A single tryptophan sits in a loop at the heart of this binding site, and the starting nanobody gathered its framework, CDR2 and CDR3 around that broad aromatic ring. The target was a DUF1905 domain-containing protein. Every structure and binding effect described here was computed, and none was measured.

The target sequence: MAQKIIAKIRTKLQIGTGKGAWTYIVWDGVADAFGTRQPVKVRGKIDGQLFENSFLPVKDGTHLLGVNAKTRKAIKKEAGDEVSVEIYERI

The starting nanobody: EVQLVESGGGVVQPGRSLRLSCAASGFTISDYPMHWVRQAPGKGLEWIGNINSGGNTNYNPSLKSLVTISRDDSTNTLYLQMNSLRAEDTAIYYCARDEEPGDDGSIDFSSWGKGTLVTVSS

Modelled complex:
């Protein structure tokens, strides 16, 4: 059965400042896709790698999604690299 | 059993600083990533930042120069220092416990405090 795709996102990985800084993407489409300005936990793929994590609201309808070290290792990408994200469902 | 109690809110003038506290009981605060979030009147939640079990912090990019998160393990208390307060910082501020042990952006909130109100008003 084909997985329905709620959103496709092409964006660059970003990294915060300081020790242990997260690598993440930002996206301004959460409210349109899910009808909420709250945190939204999702399931999807980043460059074909399955993930589950939360979009965290950060400013002006923009959300931040962390991309953990295991995922970055699997897709062989780091901050500055472009990724393709498919969002399948809110969980 | 698990409780988080925020305090230190109140009415402050723009440009001032304020430190909020989150007293934790029923668990050791340094065993979990801990977060601050806020909710302005009529708005959704906004993530402020976290401190992980190892003491590393991550911040909302739009707030990183204005806030500092710390904790005191001897008193089991989380802190949020806010500087250069603006009217848009008026919100209820919550602390939250994260069940994900990672320090790399994986998040699963399990427990929340009742919040403390900060009103920035001239």
């Amino acid at each position: 059965m084909a997985q329905k795709i709620i959103a496709k996102i092409r964006t660059k990985l970003q990294i915060g400042t300081g020790k242990g800084a997260w690598t993440y993407i930002v996206w301004d489409g959460v409210a349109d896709a899910f009808g909420t300005r709250q945190p939204v936990k999702v399931r999807g793929k980043i460059d074909g790698q399955l993930f589950e994590n939360s979009f965290l609201p950060v400013k002006d309808g923009t959300h931040l999604l962390g991309v953990n070290a295991k995922t970055r290792k699997a897709i062989k990408k780091e901050a500055g690299d472009e990724v393709s994200v498919e969002i399948y469902e809110r969980i | 059993e698990v409780q988080l109690v925020e305090s230190g809110g109140g009415v402050v003038q723009p440009g001032r600083s304020l430190r909020l506290s989150c007293a934790a009981s029923g668990f050791t605060i340094s065993d979990y990533p801990m977060h601050w979030v806020r909710q302005a009147p009529g708005k959704g939640l906004e993530w402020i930042g976290n401190i992980n079990s190892g003491g590393n912090t991550n911040y909302n990019p739009s707030l990183k120069s204005l806030v500092t998160i710390s904790r005191d393990d001897s008193t089991n208390t989380l802190y949020l220092q806010m500087n250069s307060l603006r009217a848009e910082d008026t919100a209820i501020y919550y602390c939250a416990r994260d069940e994900e042990p990672g320090d790399d952006g994986s998040i699963d909130f399990s427990s929340w405090g009742k919040g403390t109100l900060v009103t920035v008003s001239s």

Residues are numbered sequentially along each chain, without an antibody numbering scheme. The target's tryptophan, Trp22, touched the binder's Trp47, Asn50, Asn58 and Ile107. Nearby, the target's Leu56 offered a hydrophobic surface, while its Asn53 and Asn68 made hydrogen bonds with CDR3. A script chose the mutations, and each step was built on and compared with the working design, meaning the best one up to that point.

## Step 1: Gly105 and Ser106

The first step changed glycine 105 to aspartate and serine 106 to glycine in CDR3. The Gly105 backbone had hydrogen-bonded to the target's Asn53, and Ser106 to its Asn68. Here the pair lowered predicted binding and was set aside. No reliable bound structure emerged, so contacts could not explain the loss or assign it to either mutation.

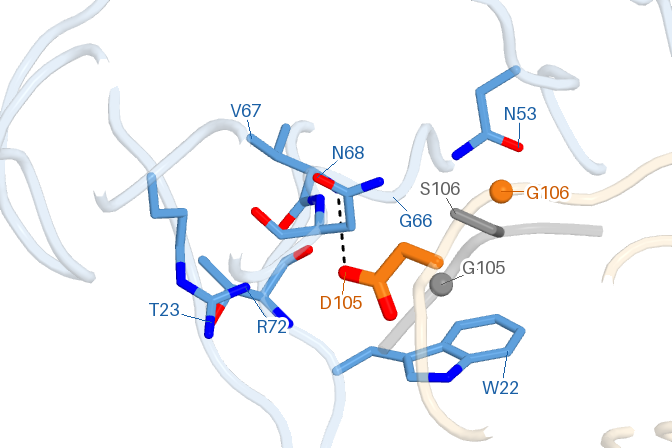
Glycine 105 to aspartate and serine 106 to glycine, with old side chains gray, new ones orange and target residues, including Asn53 and Asn68, blue. Here and below, any dashes link polar atoms that lie close in one sampled model; a bond that most other predictions lack is treated as absent in the text.

## Step 2: Proline at 50

In CDR2, asparagine 50 to proline replaced a residue resting against the target's Trp22. The proline variant was predicted to bind worse and was dropped. Its placement on the target was uncertain, though proline's restricted backbone and missing amide hydrogen may have suited this position poorly.

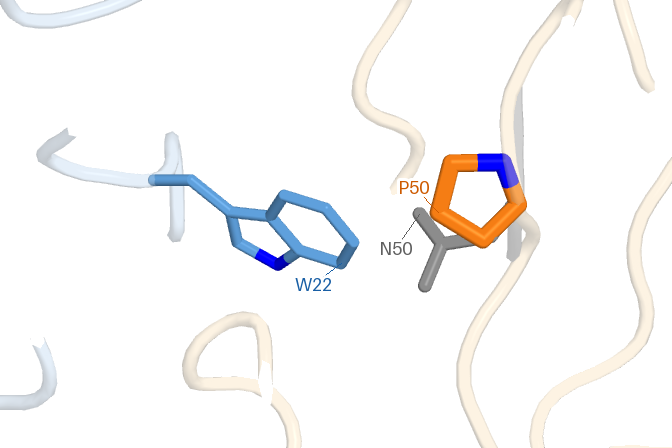
Asparagine 50 to proline, beside the target's Trp22.

## Step 3: Tryptophan at 50

Asparagine 50 to tryptophan altered the same contact with the target's Trp22. What this did, basically, was reduce predicted binding, so Asn50 stayed. Again the complex could not be modelled with confidence. A bulky ring may simply not have fitted where the small amide had.

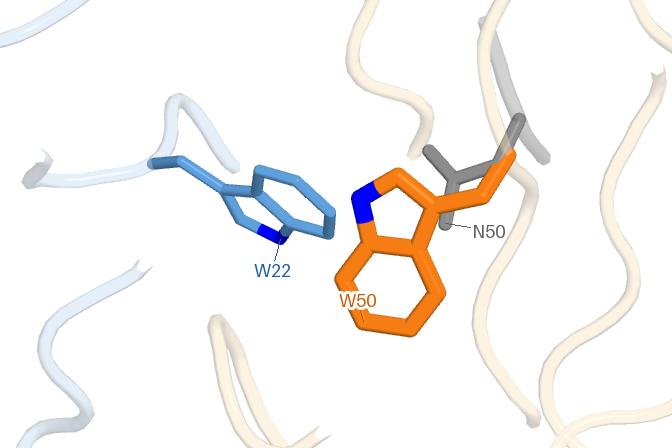
Asparagine 50 to tryptophan, beside the target's Trp22.

## Step 4: Ser106 and Phe109

Two changes were made to CDR3: serine 106 to asparagine and phenylalanine 109 to isoleucine. The serine had hydrogen-bonded to the target's Asn68, and the phenylalanine had leaned on its Leu56. The predicted outcome was an improvement, and both entered the working design.

Asn106 kept the hydrogen bond, Ile109 only grazed Leu56, and the binder's Ile107 gained contact with the target's Ser54. The loop may have settled more comfortably, but this step could not separate the two mutations.

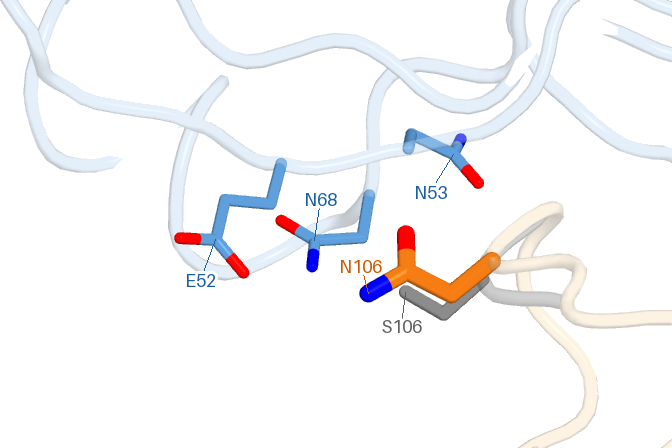
Serine 106 to asparagine, with the target's Glu52, Asn53 and Asn68.

## Step 5: Ile107 and Asp108

Next came isoleucine 107 to glycine and aspartate 108 to serine in CDR3. Ile107 had nestled against the target's Trp22, Ser54 and Leu56, with backbone hydrogen bonds to Asn53 and Ser54. Asp108 had formed a salt bridge with the target's Lys41. Here the mutations lowered predicted binding sharply and were discarded. Both new residues only skimmed the target, suggesting a combined cost from lost packing and lost charge pairing.

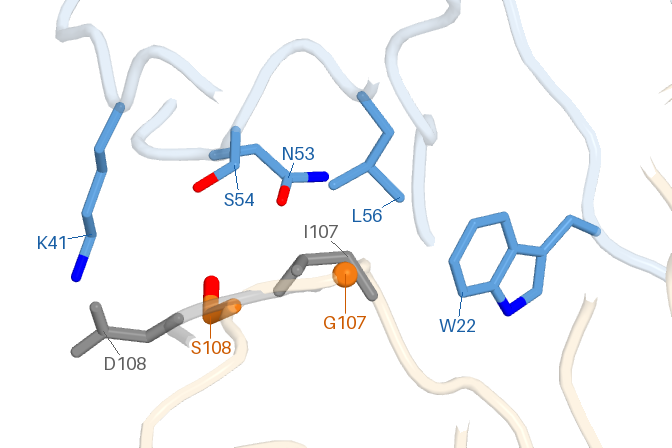
Isoleucine 107 to glycine and aspartate 108 to serine, near the target's Trp22, Lys41 and Leu56.

## Step 6: Glycine at 107

Isoleucine 107 to glycine was then tried alone, removing the side chain that met the target's Trp22, Ser54 and Leu56. This variant bound worse in the prediction and was dropped. Glycine retained a backbone hydrogen bond to Ser54 but none of the packing, the likely cause. The milder loss than in step 5 suggested that the binder's Asp108 mattered too.

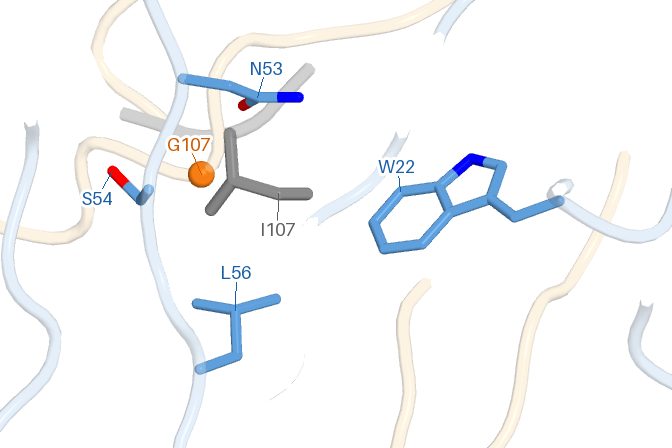
Isoleucine 107 to glycine, with the target's Trp22, Asn53, Ser54 and Leu56.

## Step 7: Asn58 and Ile109

This step combined asparagine 58 to threonine in CDR2 with isoleucine 109 to tyrosine in CDR3. Asn58 had touched the target's Trp22 and hydrogen-bonded to its backbone, while Ile109 had hardly reached the target's Leu56. What the pair did was reduce predicted binding, and neither was kept.

Thr58 preserved those contacts and added the target's Tyr24, and Tyr109 met its Pro39. However, the binder's Ile107 came away from Trp22 and its Pro61 from the target's Leu64, losses that may have outweighed the gains.

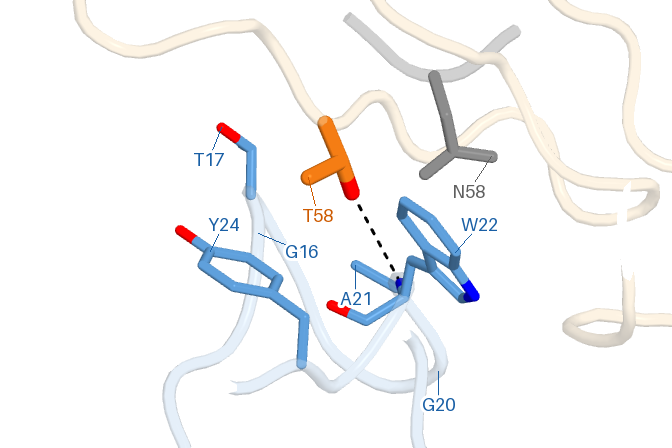
Asparagine 58 to threonine, near the target's Gly20, Ala21, Trp22 and Tyr24.

## Step 8: Aspartate at 105

One change was made to the binder: glycine 105 to aspartate, where the backbone had hydrogen-bonded to the target's Asn53. The computed outcome was an improvement, and this became the working design.

Asp105 lay against the target's Asn68, while the binder's Asp104 left Asn68 to pack against and hydrogen-bond with the target's Trp22. That rearrangement plausibly supplied the gain. The same mutation had featured in step 1, so the loss there probably reflected Gly106 or the different surrounding sequence.

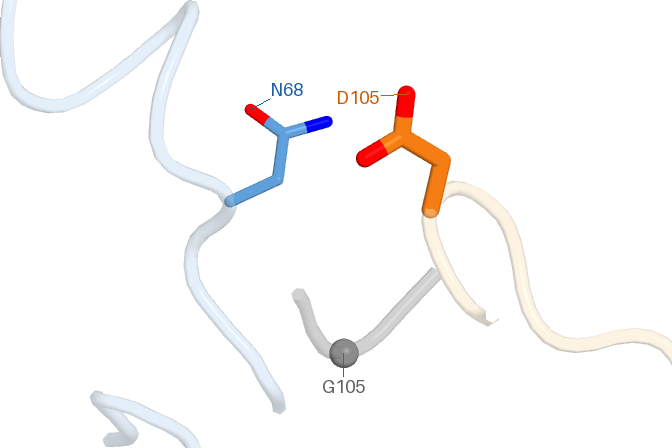
Glycine 105 to aspartate near the target's Asn68, with the old binder laid onto the new pose.

## Step 9: Serine at 106

Asparagine 106 to serine restored the binder's original residue. By now Asn106 only brushed the target's Lys41, Glu52 and Asn53. Here the reversal lowered predicted binding greatly, so asparagine stayed. Serine made little contact, and the binder's Asp104 lost its hold on the target's Trp22. Asn106 may therefore have worked indirectly, by shaping the loop.

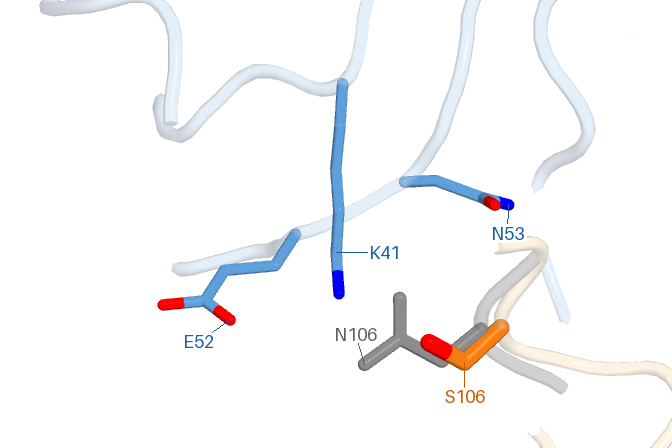
Asparagine 106 to serine, with the target's Lys41, Glu52 and Asn53.

## Step 10: Asn56 and Ile107

Asparagine 56 to serine in CDR2 accompanied isoleucine 107 to proline. Asn56 had grazed the target's Lys19 and Gly20, whereas Ile107 had engaged its Trp22, Asn53, Ser54 and Leu56. The double variant was predicted to bind far worse and was dropped. It gave no trustworthy pose. Proline cannot donate a backbone hydrogen bond, making it the likelier culprit, although neither mutation was tested alone.

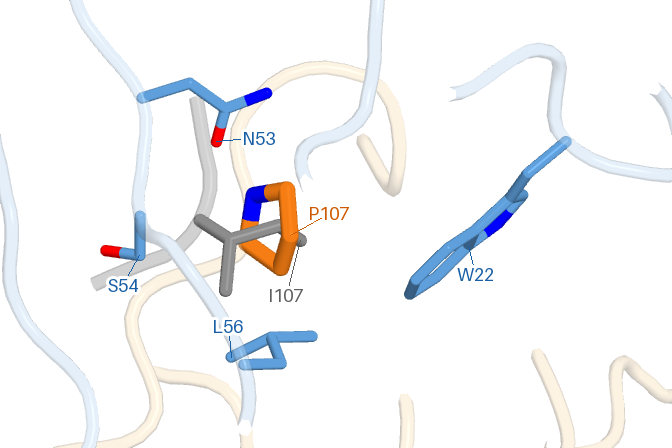
Isoleucine 107 to proline, with the target's Trp22, Asn53, Ser54 and Leu56.

## Step 11: Serine at 104

Aspartate 104 to serine shortened the CDR3 residue that touched and hydrogen-bonded to the target's Trp22. What this did, basically, was weaken modelled binding, so Asp104 remained. Serine found no lasting contact. A carboxylate is a good acceptor for tryptophan's ring NH, and serine probably lacked the reach to substitute.

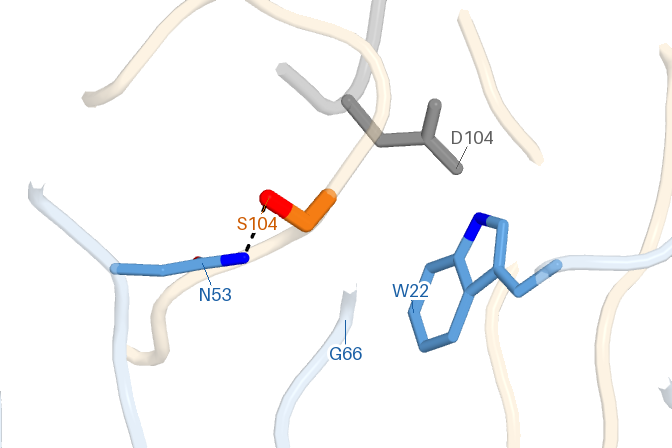
Aspartate 104 to serine near the target's Trp22, Asn53 and Gly66, with the old binder laid onto the new pose.

## Step 12: Lysine at 54

A change was made to CDR2: glycine 54 to lysine, at a position with no persistent target contact. The outcome for predicted binding was an improvement, and the lysine was carried forward. It made no steady contact either, leaving the gain unexplained by the interface.

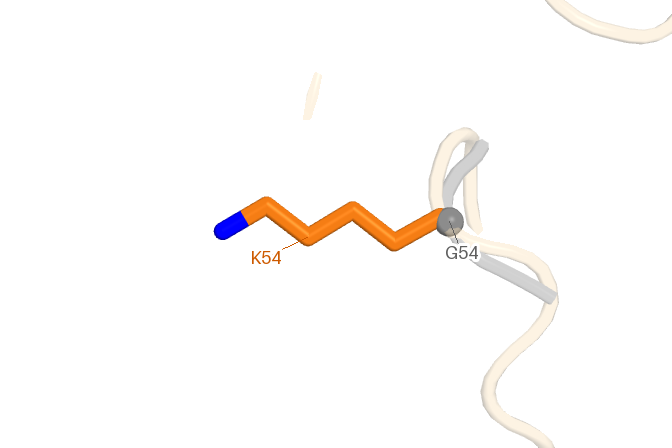
Glycine 54 to lysine, with no target residue close enough to draw.

## Step 13: Serine at 106 revisited

Asparagine 106 to serine was repeated in the new working design, where Asn106 rested against the target's Glu52. Here it again lowered predicted binding steeply and was rejected. Serine scarcely reached the target's Asn53, and the binder's Asp104 lost its hydrogen bond to the target's Trp22, supporting the idea that Asn106 helped position its neighbour.

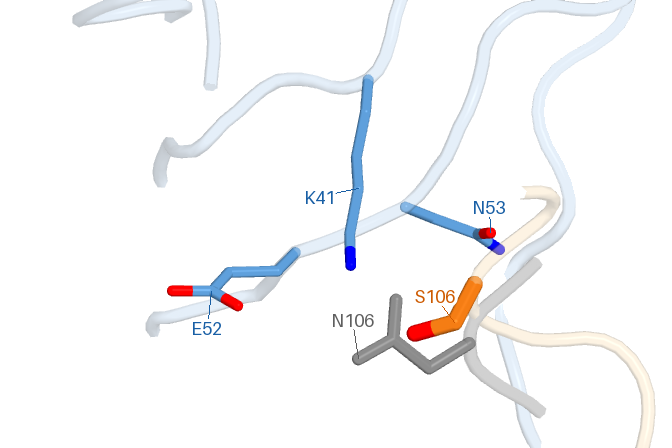
Asparagine 106 to serine, beside the target's Lys41, Glu52 and Asn53.

## Step 14: Aspartate at 106

Asparagine 106 to aspartate gave a negative charge to the binder residue touching the target's Glu52. The aspartate variant was computed to bind far worse and was dropped. Asp106 hydrogen-bonded to the target's Asn68 instead, and the binder's Glu100 gained a salt bridge with the target's Lys41, but Asp104 parted from Trp22. Repulsion from Glu52 or the loop's other aspartates may have rearranged CDR3.

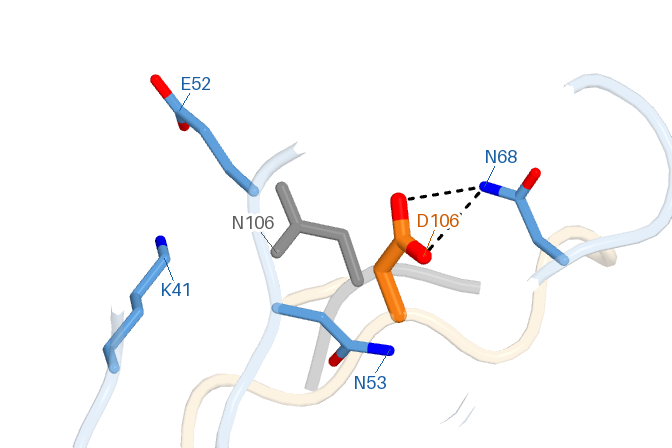
Asparagine 106 to aspartate, with the target's Lys41, Glu52, Asn53 and Asn68.

## Step 15: Glutamine at 104

Aspartate 104 to glutamine put a longer, neutral side chain in place of the one bonded to the target's Trp22. What it did was reduce predicted binding, and it was not kept. Glutamine still lay against the ring but hydrogen-bonded to the backbone of the target's Thr23 instead. Touching Trp22 was apparently not enough without aspartate's geometry or charge.

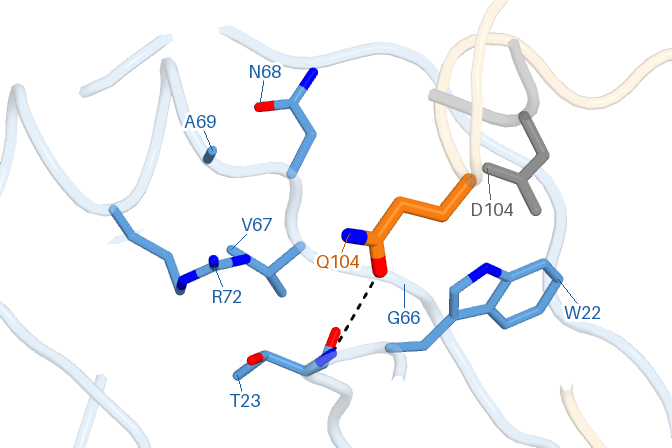
Aspartate 104 to glutamine, near the target's Trp22, Thr23 and Asn68.

## Step 16: Asparagine at 98

A change was made near the base of CDR3: aspartate 98 to asparagine, replacing a residue with no stable target contact. The predicted outcome was an improvement, and Asn98 joined the working design. It also lacked a steady partner on the target, so contacts did not explain the gain. Removing a charge might have eased repulsion within this acidic loop.

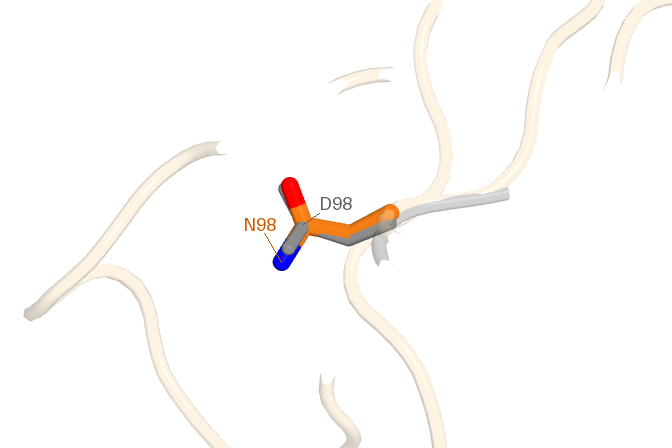
Aspartate 98 to asparagine, with no target residue near enough to show.

## Step 17: Leucine at 104

Aspartate 104 to leucine made the binder's hydrogen-bonding partner for the target's Trp22 nonpolar. Here the mutation lowered predicted binding severely and was discarded. Leucine held no consistent contact, and the binder's Asn58 lost a hydrogen bond to the target's Gly20 backbone. As with serine and glutamine, the missing bond to Trp22 offered a likely reason.

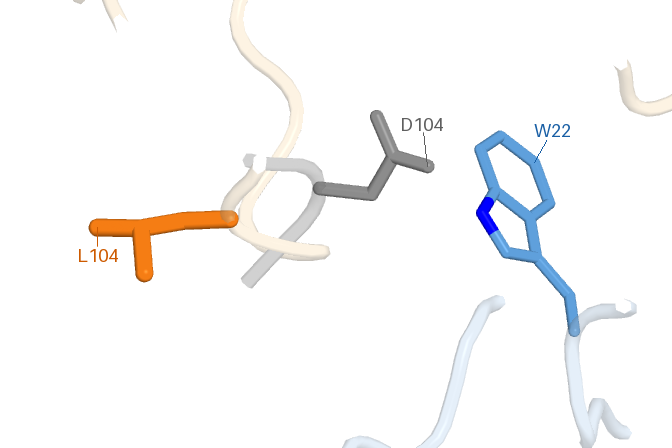
Aspartate 104 to leucine, beside the target's Trp22.

## Step 18: Tyrosine at 107

Isoleucine 107 to tyrosine enlarged the side chain lying against the target's Trp22, Ser54 and Leu56. The tyrosine variant was predicted to bind far worse and was dropped. It kept the backbone hydrogen bonds and the Trp22 contact but lost the other packing. The binder's Asn50 also lost contact with Trp22, and its Asp104 lost the hydrogen bond, suggesting that the new ring crowded the site.

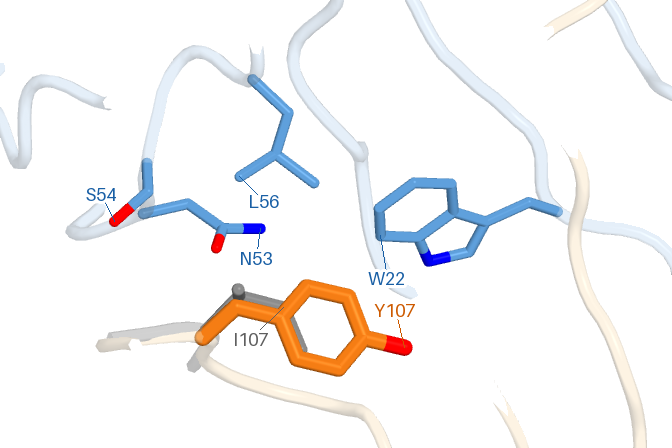
Isoleucine 107 to tyrosine, with the target's Trp22, Asn53, Ser54 and Leu56.

## Step 19: Asn56 and Ile107 revisited

Two changes were made to the binder: asparagine 56 to aspartate and isoleucine 107 to tyrosine. Asn56 had lightly touched the target's Lys19 and Gly20, and Ile107 had spanned its Trp22, Ser54 and Leu56. The outcome was a large decline in predicted binding, and neither was kept. Asp56 settled against Gly20, but Tyr107 showed the same losses as it had alone and probably drove the result.

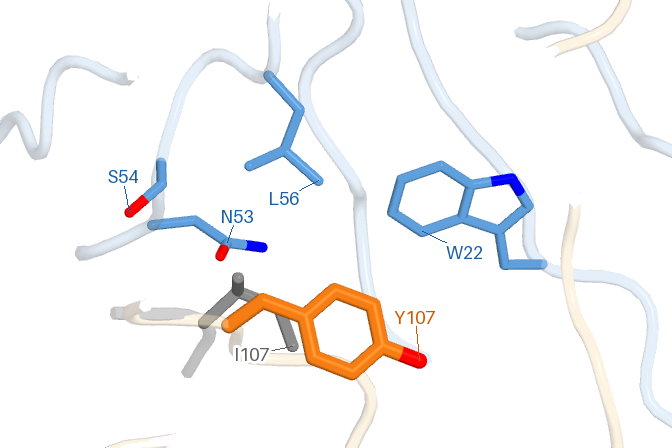
Isoleucine 107 to tyrosine, among the target's Trp22, Asn53, Ser54 and Leu56.

## What the predictions favor

The best design came from step 16. It had a confidently modelled interface and was predicted to bind far better than the start. It carried glycine 54 to lysine, aspartate 98 to asparagine, glycine 105 to aspartate, serine 106 to asparagine and phenylalanine 109 to isoleucine.

Its sequence: EVQLVESGGGVVQPGRSLRLSCAASGFTISDYPMHWVRQAPGKGLEWIGNINSKGNTNYNPSLKSLVTISRDDSTNTLYLQMNSLRAEDTAIYYCARNEEPGDDDNIDISSWGKGTLVTVSS

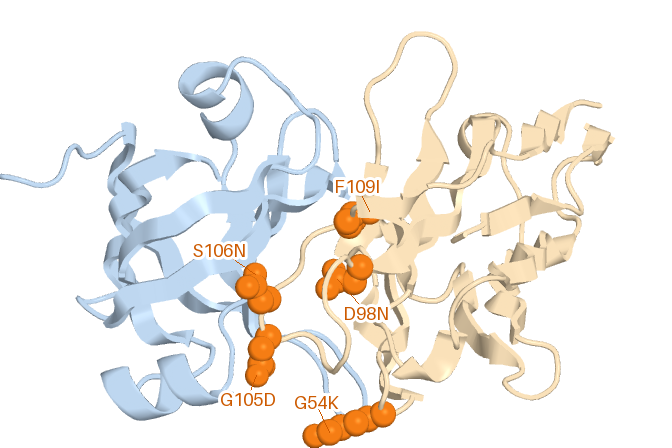
The whole final complex, with the target pale blue, the binder pale orange and side chains that differ from the start as orange spheres.

The predictions favored a binder that surrounded the target's Trp22 with both nonpolar and polar partners. Binder position 107 wanted a branched hydrophobic side chain that also reached the target's Ser54 and Leu56, with a backbone free to hydrogen-bond to that strand. Position 104 wanted aspartate to bond with the tryptophan, apparently helped by aspartate at 105 and a neutral asparagine at 106. An acidic residue at 108 complemented the target's Lys41.

Outside CDR3, the binder's Asn50 and Asn58 flanked Trp22. Its framework contributed Trp47 against the target's Trp22, Leu56 and Pro57, and Asn60 and Ser62 along the target's Val58 backbone, though these framework positions were never varied. Away from the interface, lysine at binder position 54 and asparagine at 98 were favored for unclear reasons.

In the binder, the predictions argued against proline or tryptophan at 50, serine, glutamine or leucine at 104, serine or aspartate at 106, and glycine, tyrosine or probably proline at 107. Above all, they discouraged trading the fit around the target's Trp22 for new contacts elsewhere.